The target is a PPC domain-containing protein from Alphaproteobacteria.

Target sequence: MRYKLLEDIGGRRKFVLALDAGENAIESITAFAQDHDLGATSLTGIGAFAQASLGYFNPATKEFRQNDITDQTEVLSMIGNIAVEADGKHKLHVHVVLGCIDATTRGGHLIEASVRPTLEIVLEESPAHLARGVDAKSGLVLLQP

Starting minibinder sequence: LKFDGIVTLDELDESFRANGFSPKAFEGLSLDEAERLYRFMVAFDFPPEYIEAAKEAVEEKRRQQ

Co-folded model of the target and the binder:
């Protein structure tokens, strides 16, 4: 991974990350967020994955489904946030839309993906606090503005 | 407990109720299944006790291989 600090205005930072082939997107960005103490941060990205695992939650059945994509994809959309949990851990919540070779798309909650050949990420800090907590209706840990 | 890429909250809660928040709750899973479920729990930000139990189960299964 390579990175550059683009802005640091009033303690709000903006970073560009360039992940290399073979790096795990979620693990690498999470480690970066922990090393730089990035909380309350928005995430956007473009690039490509060699493989990815996507999740889906069905709130009607409370069923969790994992879909594995074993083929190369284009990262058409990567949007998410970073928050600090009560235990001090930095957590990513990231959704993607992936372009397949036949120009169809697959999307979901990003569980993991390996980068190939690159992933370009912009991280922007917010001055507002951002927390996650257990949602009473779903039983999930959700963002609590 | 089983995980073939699909699981419900009720199945997880039942297993934890019967076995506690421990590796025993994951006893019926292969290493690969436990690893996939652990990553899923992390990605969907499950309660810390769920995630820690899954992590310990993965570590225990790795030592048994």
């Amino acid at each position: 991974m390579r990175y550059k600090l683009l802005e640091d205005i009033g303690g709000r930072r903006k970073f560009v990350l360039a992940l290399d082939a073979g790096e795990n997107a979620i693990e690498s960005i999470t480690a970066f967020a922990q090393d730089h103490d990035l909380g309350a941060t928005s995430l956007t990205g473009i690039g490509a994955f060699a493989q990815a695992s996507l999740g889906y939650f069905n709130p009607a059945t409370k069923e969790f489904r994992q879909n594995d994509i074993t083929d190369q994809t284009e990262v058409l959309s990567m949007i998410g946030n970073i928050a600090v949990e009560a235990d001090g851990k930095h957590k990513l919540h990231v959704h993607v839309v992936l372009g397949c070779i036949d120009a169809t798309t697959r999307g979901g909650h990003l569980i993991e993906a390996s980068v190939r050949p690159t992933l370009e990420i912009v991280l922007e800090e917010s001055p507002a606090h951002l927390a996650r907590g257990v949602d009473a209706k779903s039983g999930l840990v959700l963002l609590q503005p | 407990l089983k995980f073939d890429g699909i699981v419900t909250l009720d199945e997880l809660d039942e297993s934890f109720r019967a076995n506690g928040f421990s590796p025993k709750a994951f006893e019926g899973l292969s290493l690969d299944e436990a690893e996939r479920l652990y990553r899923f729990m992390v990605a969907f930000d499950f309660p810390p006790e769920y995630i820690e139990a899954a992590k310990e189960a993965v570590e225990e299964k790795r030592r048994q291989q």

Every structure and effect described here comes from computational prediction, and nothing is measured in the laboratory.

## Design 1: Pro47→Tyr

The binder swap Pro47→Tyr leaves computed binding essentially unchanged. Pro47 lies in a loop and only grazes the target's Gly139. Tyrosine offers a much larger surface and a hydroxyl that can form hydrogen bonds, yet it finds no consistent partner on the target. The starting design remains the current lead.

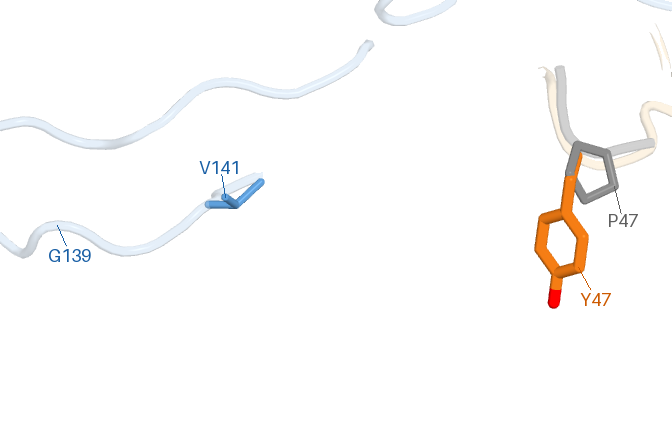
Binder Pro47→Tyr near target Gly139 and Val141, with the old side chain in gray, the new one in orange and the target's residues in blue. Here and below, any dashes link polar atoms that lie close in one sampled model; the description keeps to bonds found in a majority of the models.

## Design 2: Leu9→Ile

With Leu9→Ile, in the binder's first helix, computed binding holds level. Leucine rests against the target's Phe64. Isoleucine keeps that contact, reaches target Phe57 as well, and makes a main-chain hydrogen bond with target Lys62. The two side chains are alike in size and hydrophobicity, which may be why they serve equally well beside these aromatic rings. Leucine is retained.

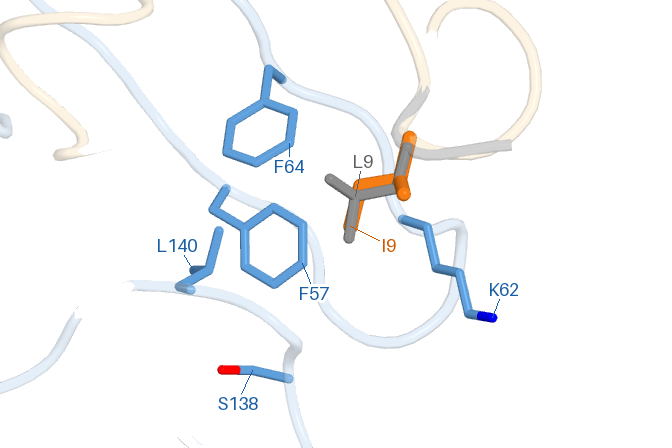
Binder Leu9→Ile with target Phe57, Lys62, Phe64, Ser138 and Leu140.

## Design 3: Pro47→Arg

Computed binding stays about the same after Pro47→Arg. The long, positively charged side chain gives up proline's faint contact with target Gly139 and settles on nothing in its place. Elsewhere, the binder's Leu9 comes to lie against target Phe57, with no evident net benefit. The swap is not carried forward.

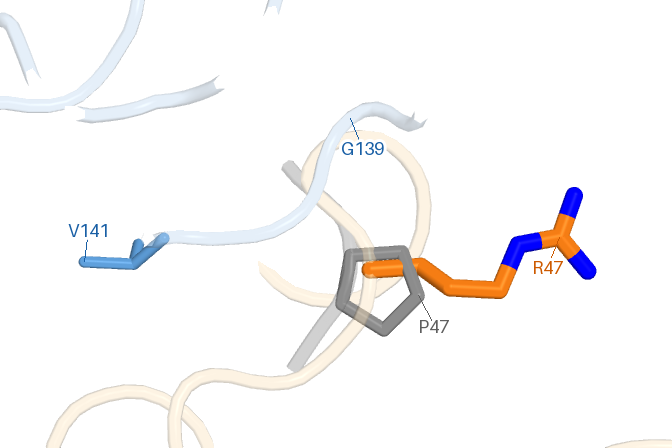
Binder Pro47→Arg beside target Gly139 and Val141.

## Design 4: Phe40→Met

Phe40→Met, in the binder's second helix, sends computed binding up by a large margin. The phenylalanine ring meets the target's Gly55, Phe64, Arg65, Gln66 and Ile111, whereas methionine engages only the hydrophobic Phe64 and Ile111.

A broader set of contacts is therefore no guarantee of a better fit. One plausible reading is that the rigid ring crowds this part of the target's strands, while a slimmer, flexible chain covers the nonpolar surface more comfortably. This design becomes the current lead, and Met40 is carried forward.

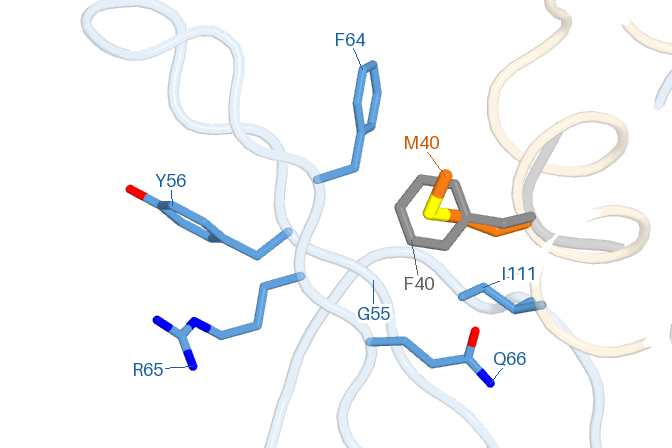
Binder Phe40→Met among target Gly55, Tyr56, Phe64, Arg65, Gln66 and Ile111.

## Design 5: Phe44→Leu

Computed binding goes down with Phe44→Leu, one turn further along the same helix. Phenylalanine spans the target's Gly55, Tyr56, Phe64 and His109; leucine still meets Phe64 and His109 but loses Gly55 and Tyr56. Because glycine has no side chain, it can leave a hollow on a strand's surface, and a flat ring probably fills that space better from this position. The current lead keeps Phe44.

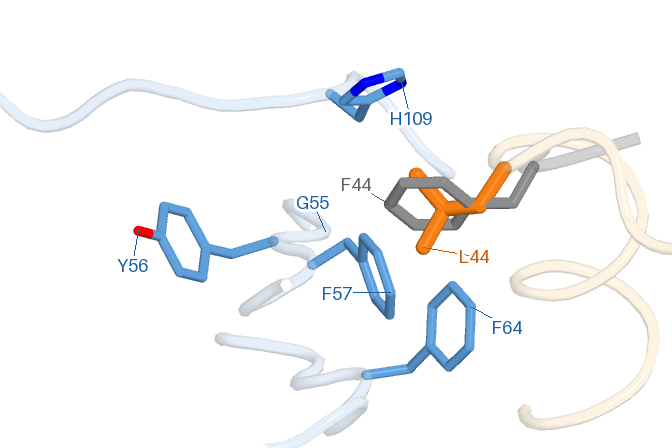
Binder Phe44→Leu with target Gly55, Tyr56, Phe57, Phe64 and His109.

## Design 6: Arg36→Lys

The swap Arg36→Lys, also in the second helix, makes no appreciable difference to computed binding. Both residues form a salt bridge with the target's Asp68, and the lysine design additionally brings binder Thr8 against target Lys62. The positive charge thus seems to matter more than the particular shape of arginine's guanidinium group, although no uncharged variant tests this. Arginine stays.

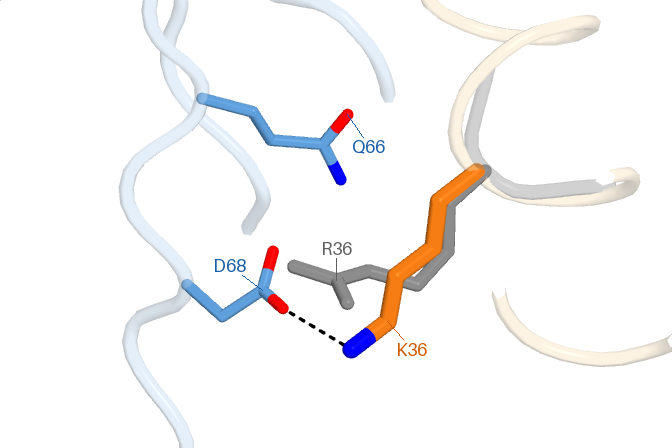
Binder Arg36→Lys near target Gln66 and Asp68.

## Design 7: Leu9→Val

Leu9→Val shortens a side chain in the first helix, and computed binding remains steady. In the current lead, leucine touches target Lys62 and Phe64, and its backbone is hydrogen-bonded to that of Lys62. Valine preserves the interactions with Lys62 but falls short of Phe64. Reaching that ring from this position appears to be dispensable. With nothing gained, the swap is set aside.

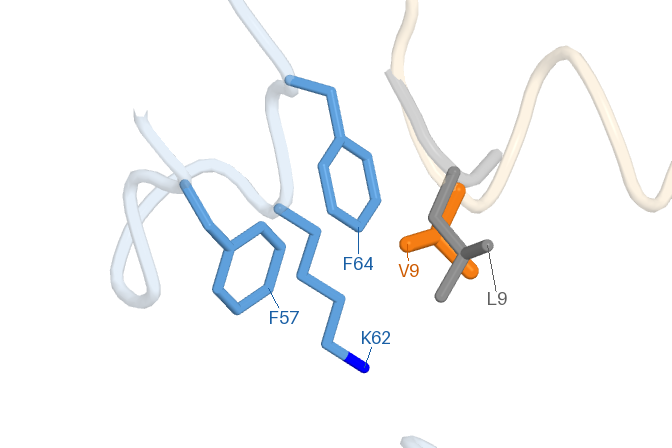
Binder Leu9→Val alongside target Phe57, Lys62 and Phe64.

## Design 8: Phe46→Tyr

After Phe46→Tyr, in the loop following the binder's second helix, computed binding goes down. Either ring lies against target Phe64, and binder Leu9 even gains a contact with target Phe57, so the contacts do not explain the decline. The added hydroxyl may be costly in nonpolar surroundings, but this is conjecture. Phe46 is retained.

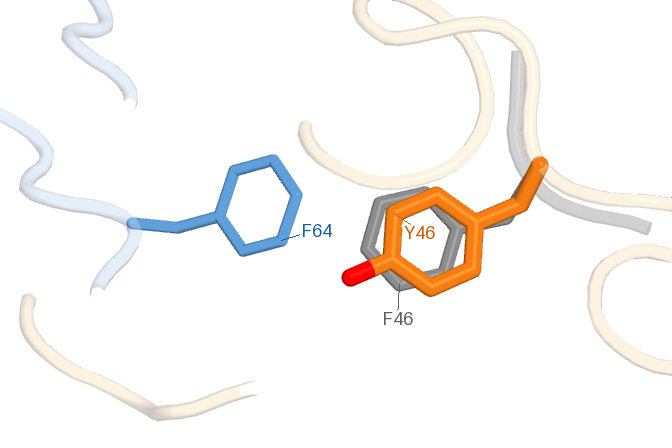
Binder Phe46→Tyr next to target Phe64.

## Design 9: Phe3→Ile

Phe3→Ile, in the loop near the binder's amino terminus, brings computed binding down. Phenylalanine only brushes the target's Gln66, and isoleucine makes no lasting contact at all. Binder Leu9 also stops resting against target Lys62. The ring may contribute more than its light contact suggests, perhaps by helping to position this end of the binder. The current lead is unchanged.

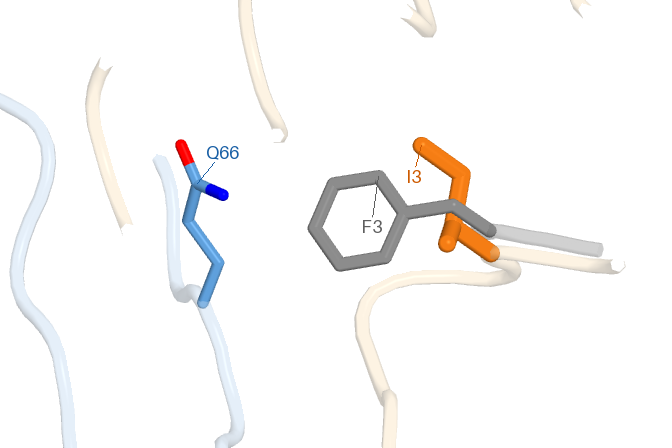
Binder Phe3→Ile near target Gln66.

## Design 10: Pro47→Phe

Computed binding goes up with Pro47→Phe. Proline skims the target's Gly139 and Val141 in the current lead, while phenylalanine settles against target Val134 and Gly139. The ring probably extends the interface over a nonpolar patch that proline is too small to cover.

Size and aromaticity cannot be the whole explanation, since neither arginine nor tyrosine helps here. A wholly nonpolar side chain may be needed, though those two swaps are made without Met40 and the comparison is imperfect. This design, with Met40 and Phe47, becomes the current lead.

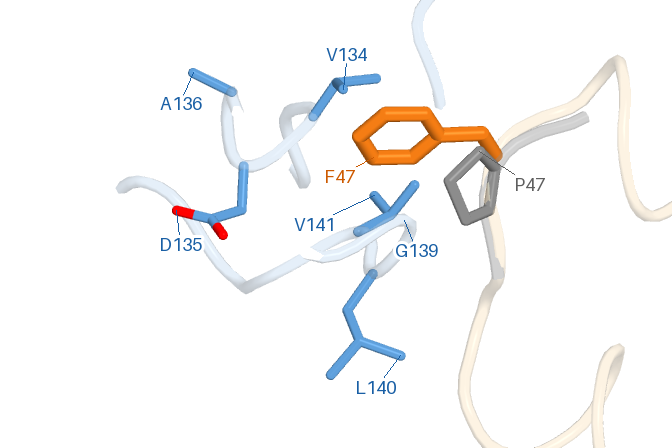
Binder Pro47→Phe with target Val134, Asp135, Ala136, Gly139, Leu140 and Val141.

## Design 11: Val7→Phe

With Val7→Phe, in the binder's short strand, computed binding goes down sharply. Valine pairs with target Phe64 through a main-chain hydrogen bond. Phenylalanine keeps the bond and also presses against Phe64, while binder Met40 gains contact with target Gln66.

The losses lie elsewhere. Binder Phe3 parts from Gln66, and backbone hydrogen bonds disappear between binder Val42 and target Lys91 and between binder Asp45 and target Val141. Such scattered changes suggest that the bulky ring alters how the whole binder sits. Valine is kept.

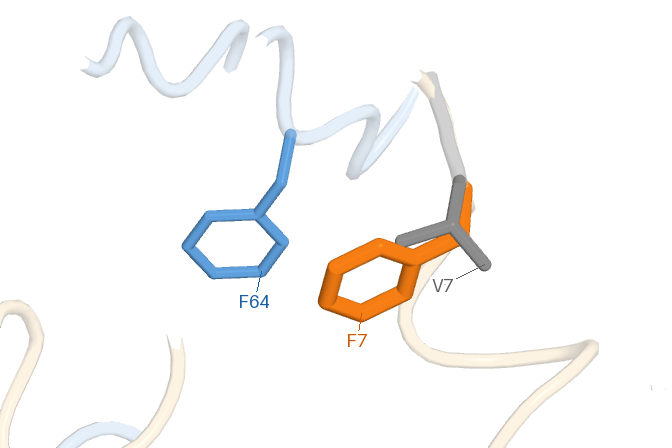
Binder Val7→Phe beside target Phe64.

## Design 12: Phe3→Tyr

Phe3→Tyr adds a hydroxyl to the amino-terminal loop, and computed binding goes up. In the current lead, phenylalanine lies against target Gln66. Tyrosine maintains that contact and adds a hydrogen bond to the same residue, which binder Arg36 now touches too.

A glutamine amide can both donate and accept hydrogen bonds, making it a natural partner for tyrosine. Taken with the isoleucine result, this suggests that the ring provides reach and the hydroxyl a polar anchor. Tyr3 joins Met40 and Phe47 in the current lead.

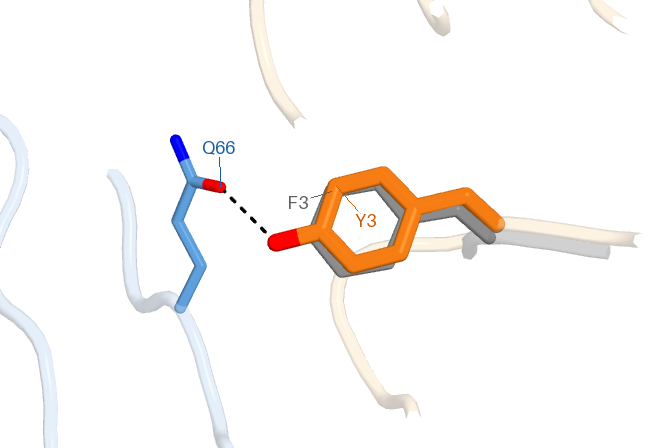
Binder Phe3→Tyr with target Gln66.

## Design 13: Met40→Leu

Computed binding is much the same with Met40→Leu. Leucine covers target Phe64 and Ile111 just as methionine does, and the loss of a backbone hydrogen bond from binder Ala43 to target Lys91 carries no clear cost. The advantage over phenylalanine therefore seems to come from a medium-sized aliphatic chain, with no special role for sulfur. Met40 stays in place.

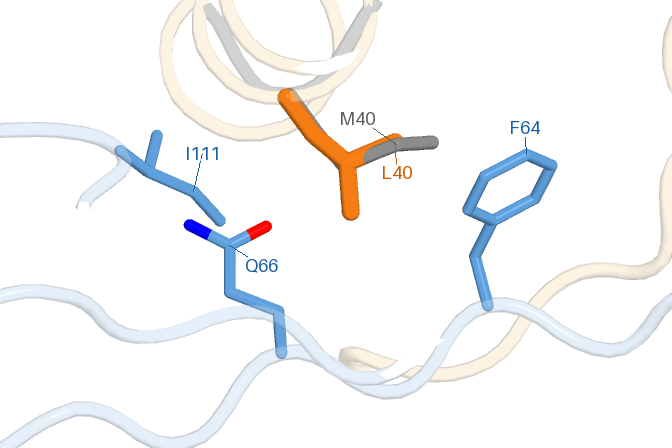
Binder Met40→Leu near target Phe64, Gln66 and Ile111.

## Design 14: Phe46→Leu

The loop swap Phe46→Leu takes computed binding down. Leucine still meets target Phe64, but other contacts rearrange. The binder's Thr8, Leu9 and Met40 pick up the target's Lys62, Leu140 and Arg65, respectively, while binder Tyr3 no longer lies against target Gln66 and Leu9 loses its main-chain bond to Lys62. Since tyrosine also fares worse, this site probably favors a ring without a polar group. The swap is dropped.

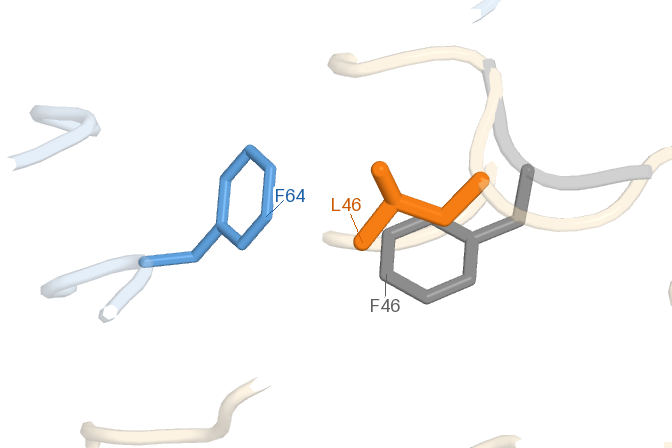
Binder Phe46→Leu alongside target Phe64.

## Design 15: Leu9→Glu

When Leu9→Glu places a negative charge in the first helix, computed binding goes down. Leucine's contact with target Phe64 and its backbone hydrogen bond to target Lys62 both vanish. Glutamate could in principle form a salt bridge with that lysine, yet it only grazes it, and a new contact between binder Thr8 and Lys62 does not compensate. Given the tolerance of isoleucine and valine, nonpolar character appears to be what counts. Leucine remains.

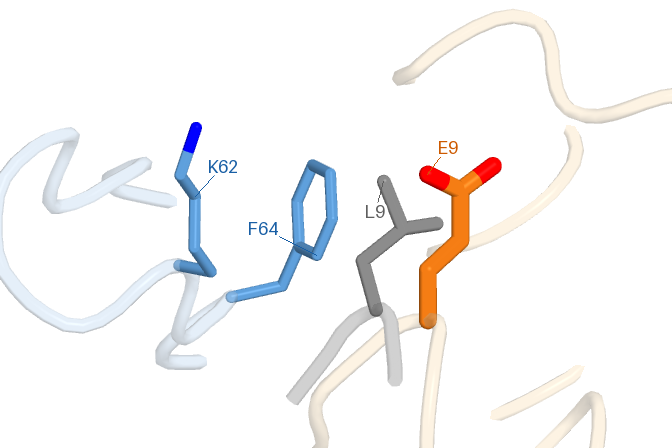
Binder Leu9→Glu with target Lys62 and Phe64.

## Design 16: Asp10→Leu

Computed binding goes down after Asp10→Leu, at the next position in that helix. Neither residue engages the target consistently, so direct contacts offer no explanation.

Elsewhere, binder Thr8 and Leu9 gain contacts with target Lys62 and Gly139, respectively, and binder Asp45 forms a salt bridge with target Lys91. Against this, binder Leu9 and Ala43 lose their respective backbone hydrogen bonds to Lys62 and Lys91. Aspartate often stabilizes the first turn of a helix, so an indirect effect on the binder's shape is possible. Asp10 is kept.

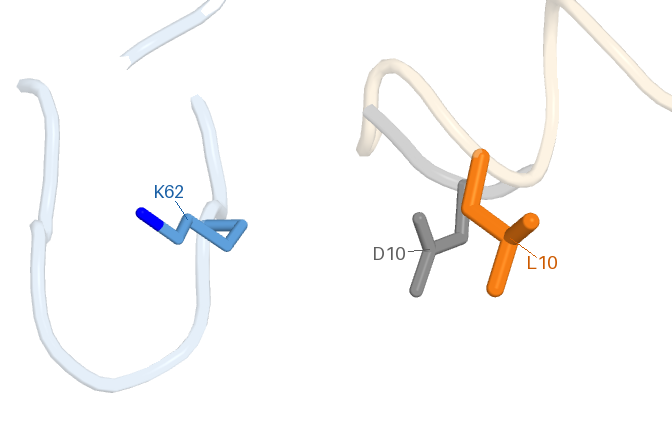
Binder Asp10→Leu and target Lys62.

## Design 17: Asp45→Phe

Asp45→Phe, in the loop after the second helix, drives computed binding steeply down. Aspartate forms a salt bridge with target Arg132 and sits against target Lys91 and Val141, despite the nearby negative charge of target Glu85. With phenylalanine, the binder can no longer be placed reliably on the target, so no new contacts can be trusted. Losing the charge pair and forcing a bulky ring among charged residues are both likely causes. The current lead retains Asp45.

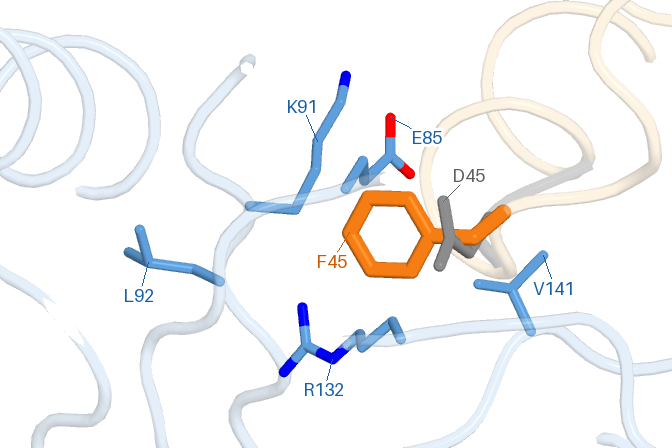
Binder Asp45→Phe with target Glu85, Lys91, Leu92, Arg132 and Val141.

## Design 18: Val7→Tyr

With the strand swap Val7→Tyr, computed binding goes down by a wide margin. The main-chain hydrogen bond to target Phe64 survives, binder Asp45 gains close contact with target Arg132, and binder Tyr3 ceases to rest against target Gln66. These modest shifts hardly account for so large a drop. Phenylalanine behaves similarly, however, which suggests that a large ring is poorly accommodated here. Valine is retained.

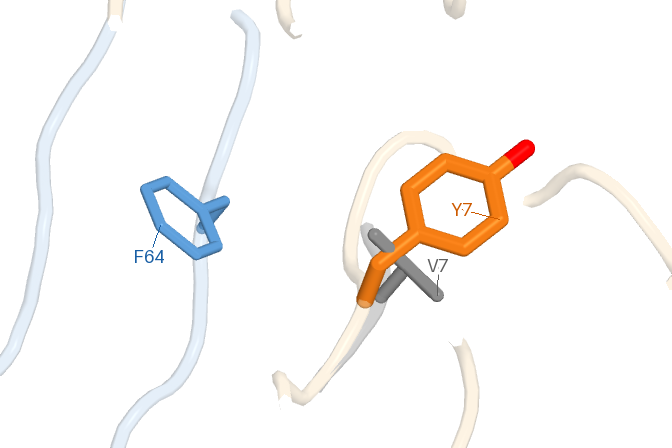
Binder Val7→Tyr next to target Phe64.

## The final design and the target's preferences

The best of the series is design 12, which combines Phe3→Tyr, Phe40→Met and Pro47→Phe. Its computed binding is far above that of the starting design, and its interface is predicted with confidence.

Final minibinder sequence: LKYDGIVTLDELDESFRANGFSPKAFEGLSLDEAERLYRMMVAFDFFPEYIEAAKEAVEEKRRQQ

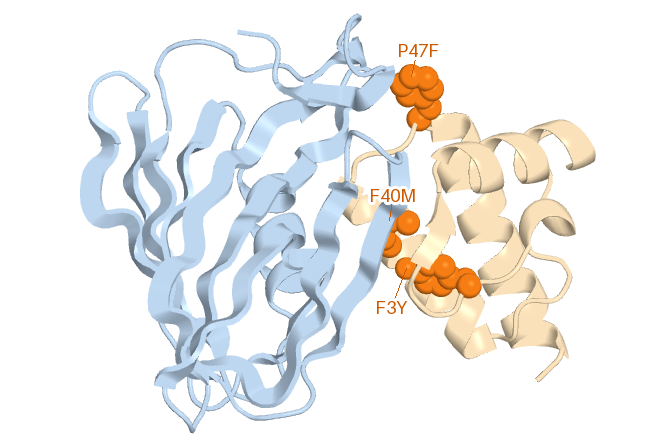
The whole final complex, with the target in pale blue, the binder in pale orange and the swapped side chains Tyr3, Met40 and Phe47 as orange spheres.

The predictions favor a binder that gathers hydrophobic side chains around the target's Phe64. Binder position 40 suits methionine or leucine, which also contact target Ile111. Positions 44 and 46 do best with phenylalanine, the former reaching target Gly55, Tyr56 and His109. Position 9 accepts leucine, isoleucine or valine, and phenylalanine at 47 extends the nonpolar surface to target Val134 and Val141.

Polar interactions frame this core. The backbones of binder Gly5, Val7 and Leu9 pair with those of target Gln66, Phe64 and Lys62, while binder Val42 and Ala43 make backbone hydrogen bonds to target Lys91, and Ala43 also to target His109. Among the binder's side chains, the predictions favor tyrosine at 3 for target Gln66, arginine or lysine at 36 for target Asp68, and aspartate at 45 for target Arg132.

The choices most clearly to avoid are phenylalanine or tyrosine at binder position 7 and phenylalanine at 40 or 45. Computed binding also suffers with isoleucine at 3, glutamate at 9, tyrosine at 46, and leucine at 10, 44 or 46. Overall, the predictions favor keeping the strand pairing and charge pairs intact, with compact or aliphatic side chains at binder positions 7, 9 and 40 and aromatic rings at 3, 44, 46 and 47.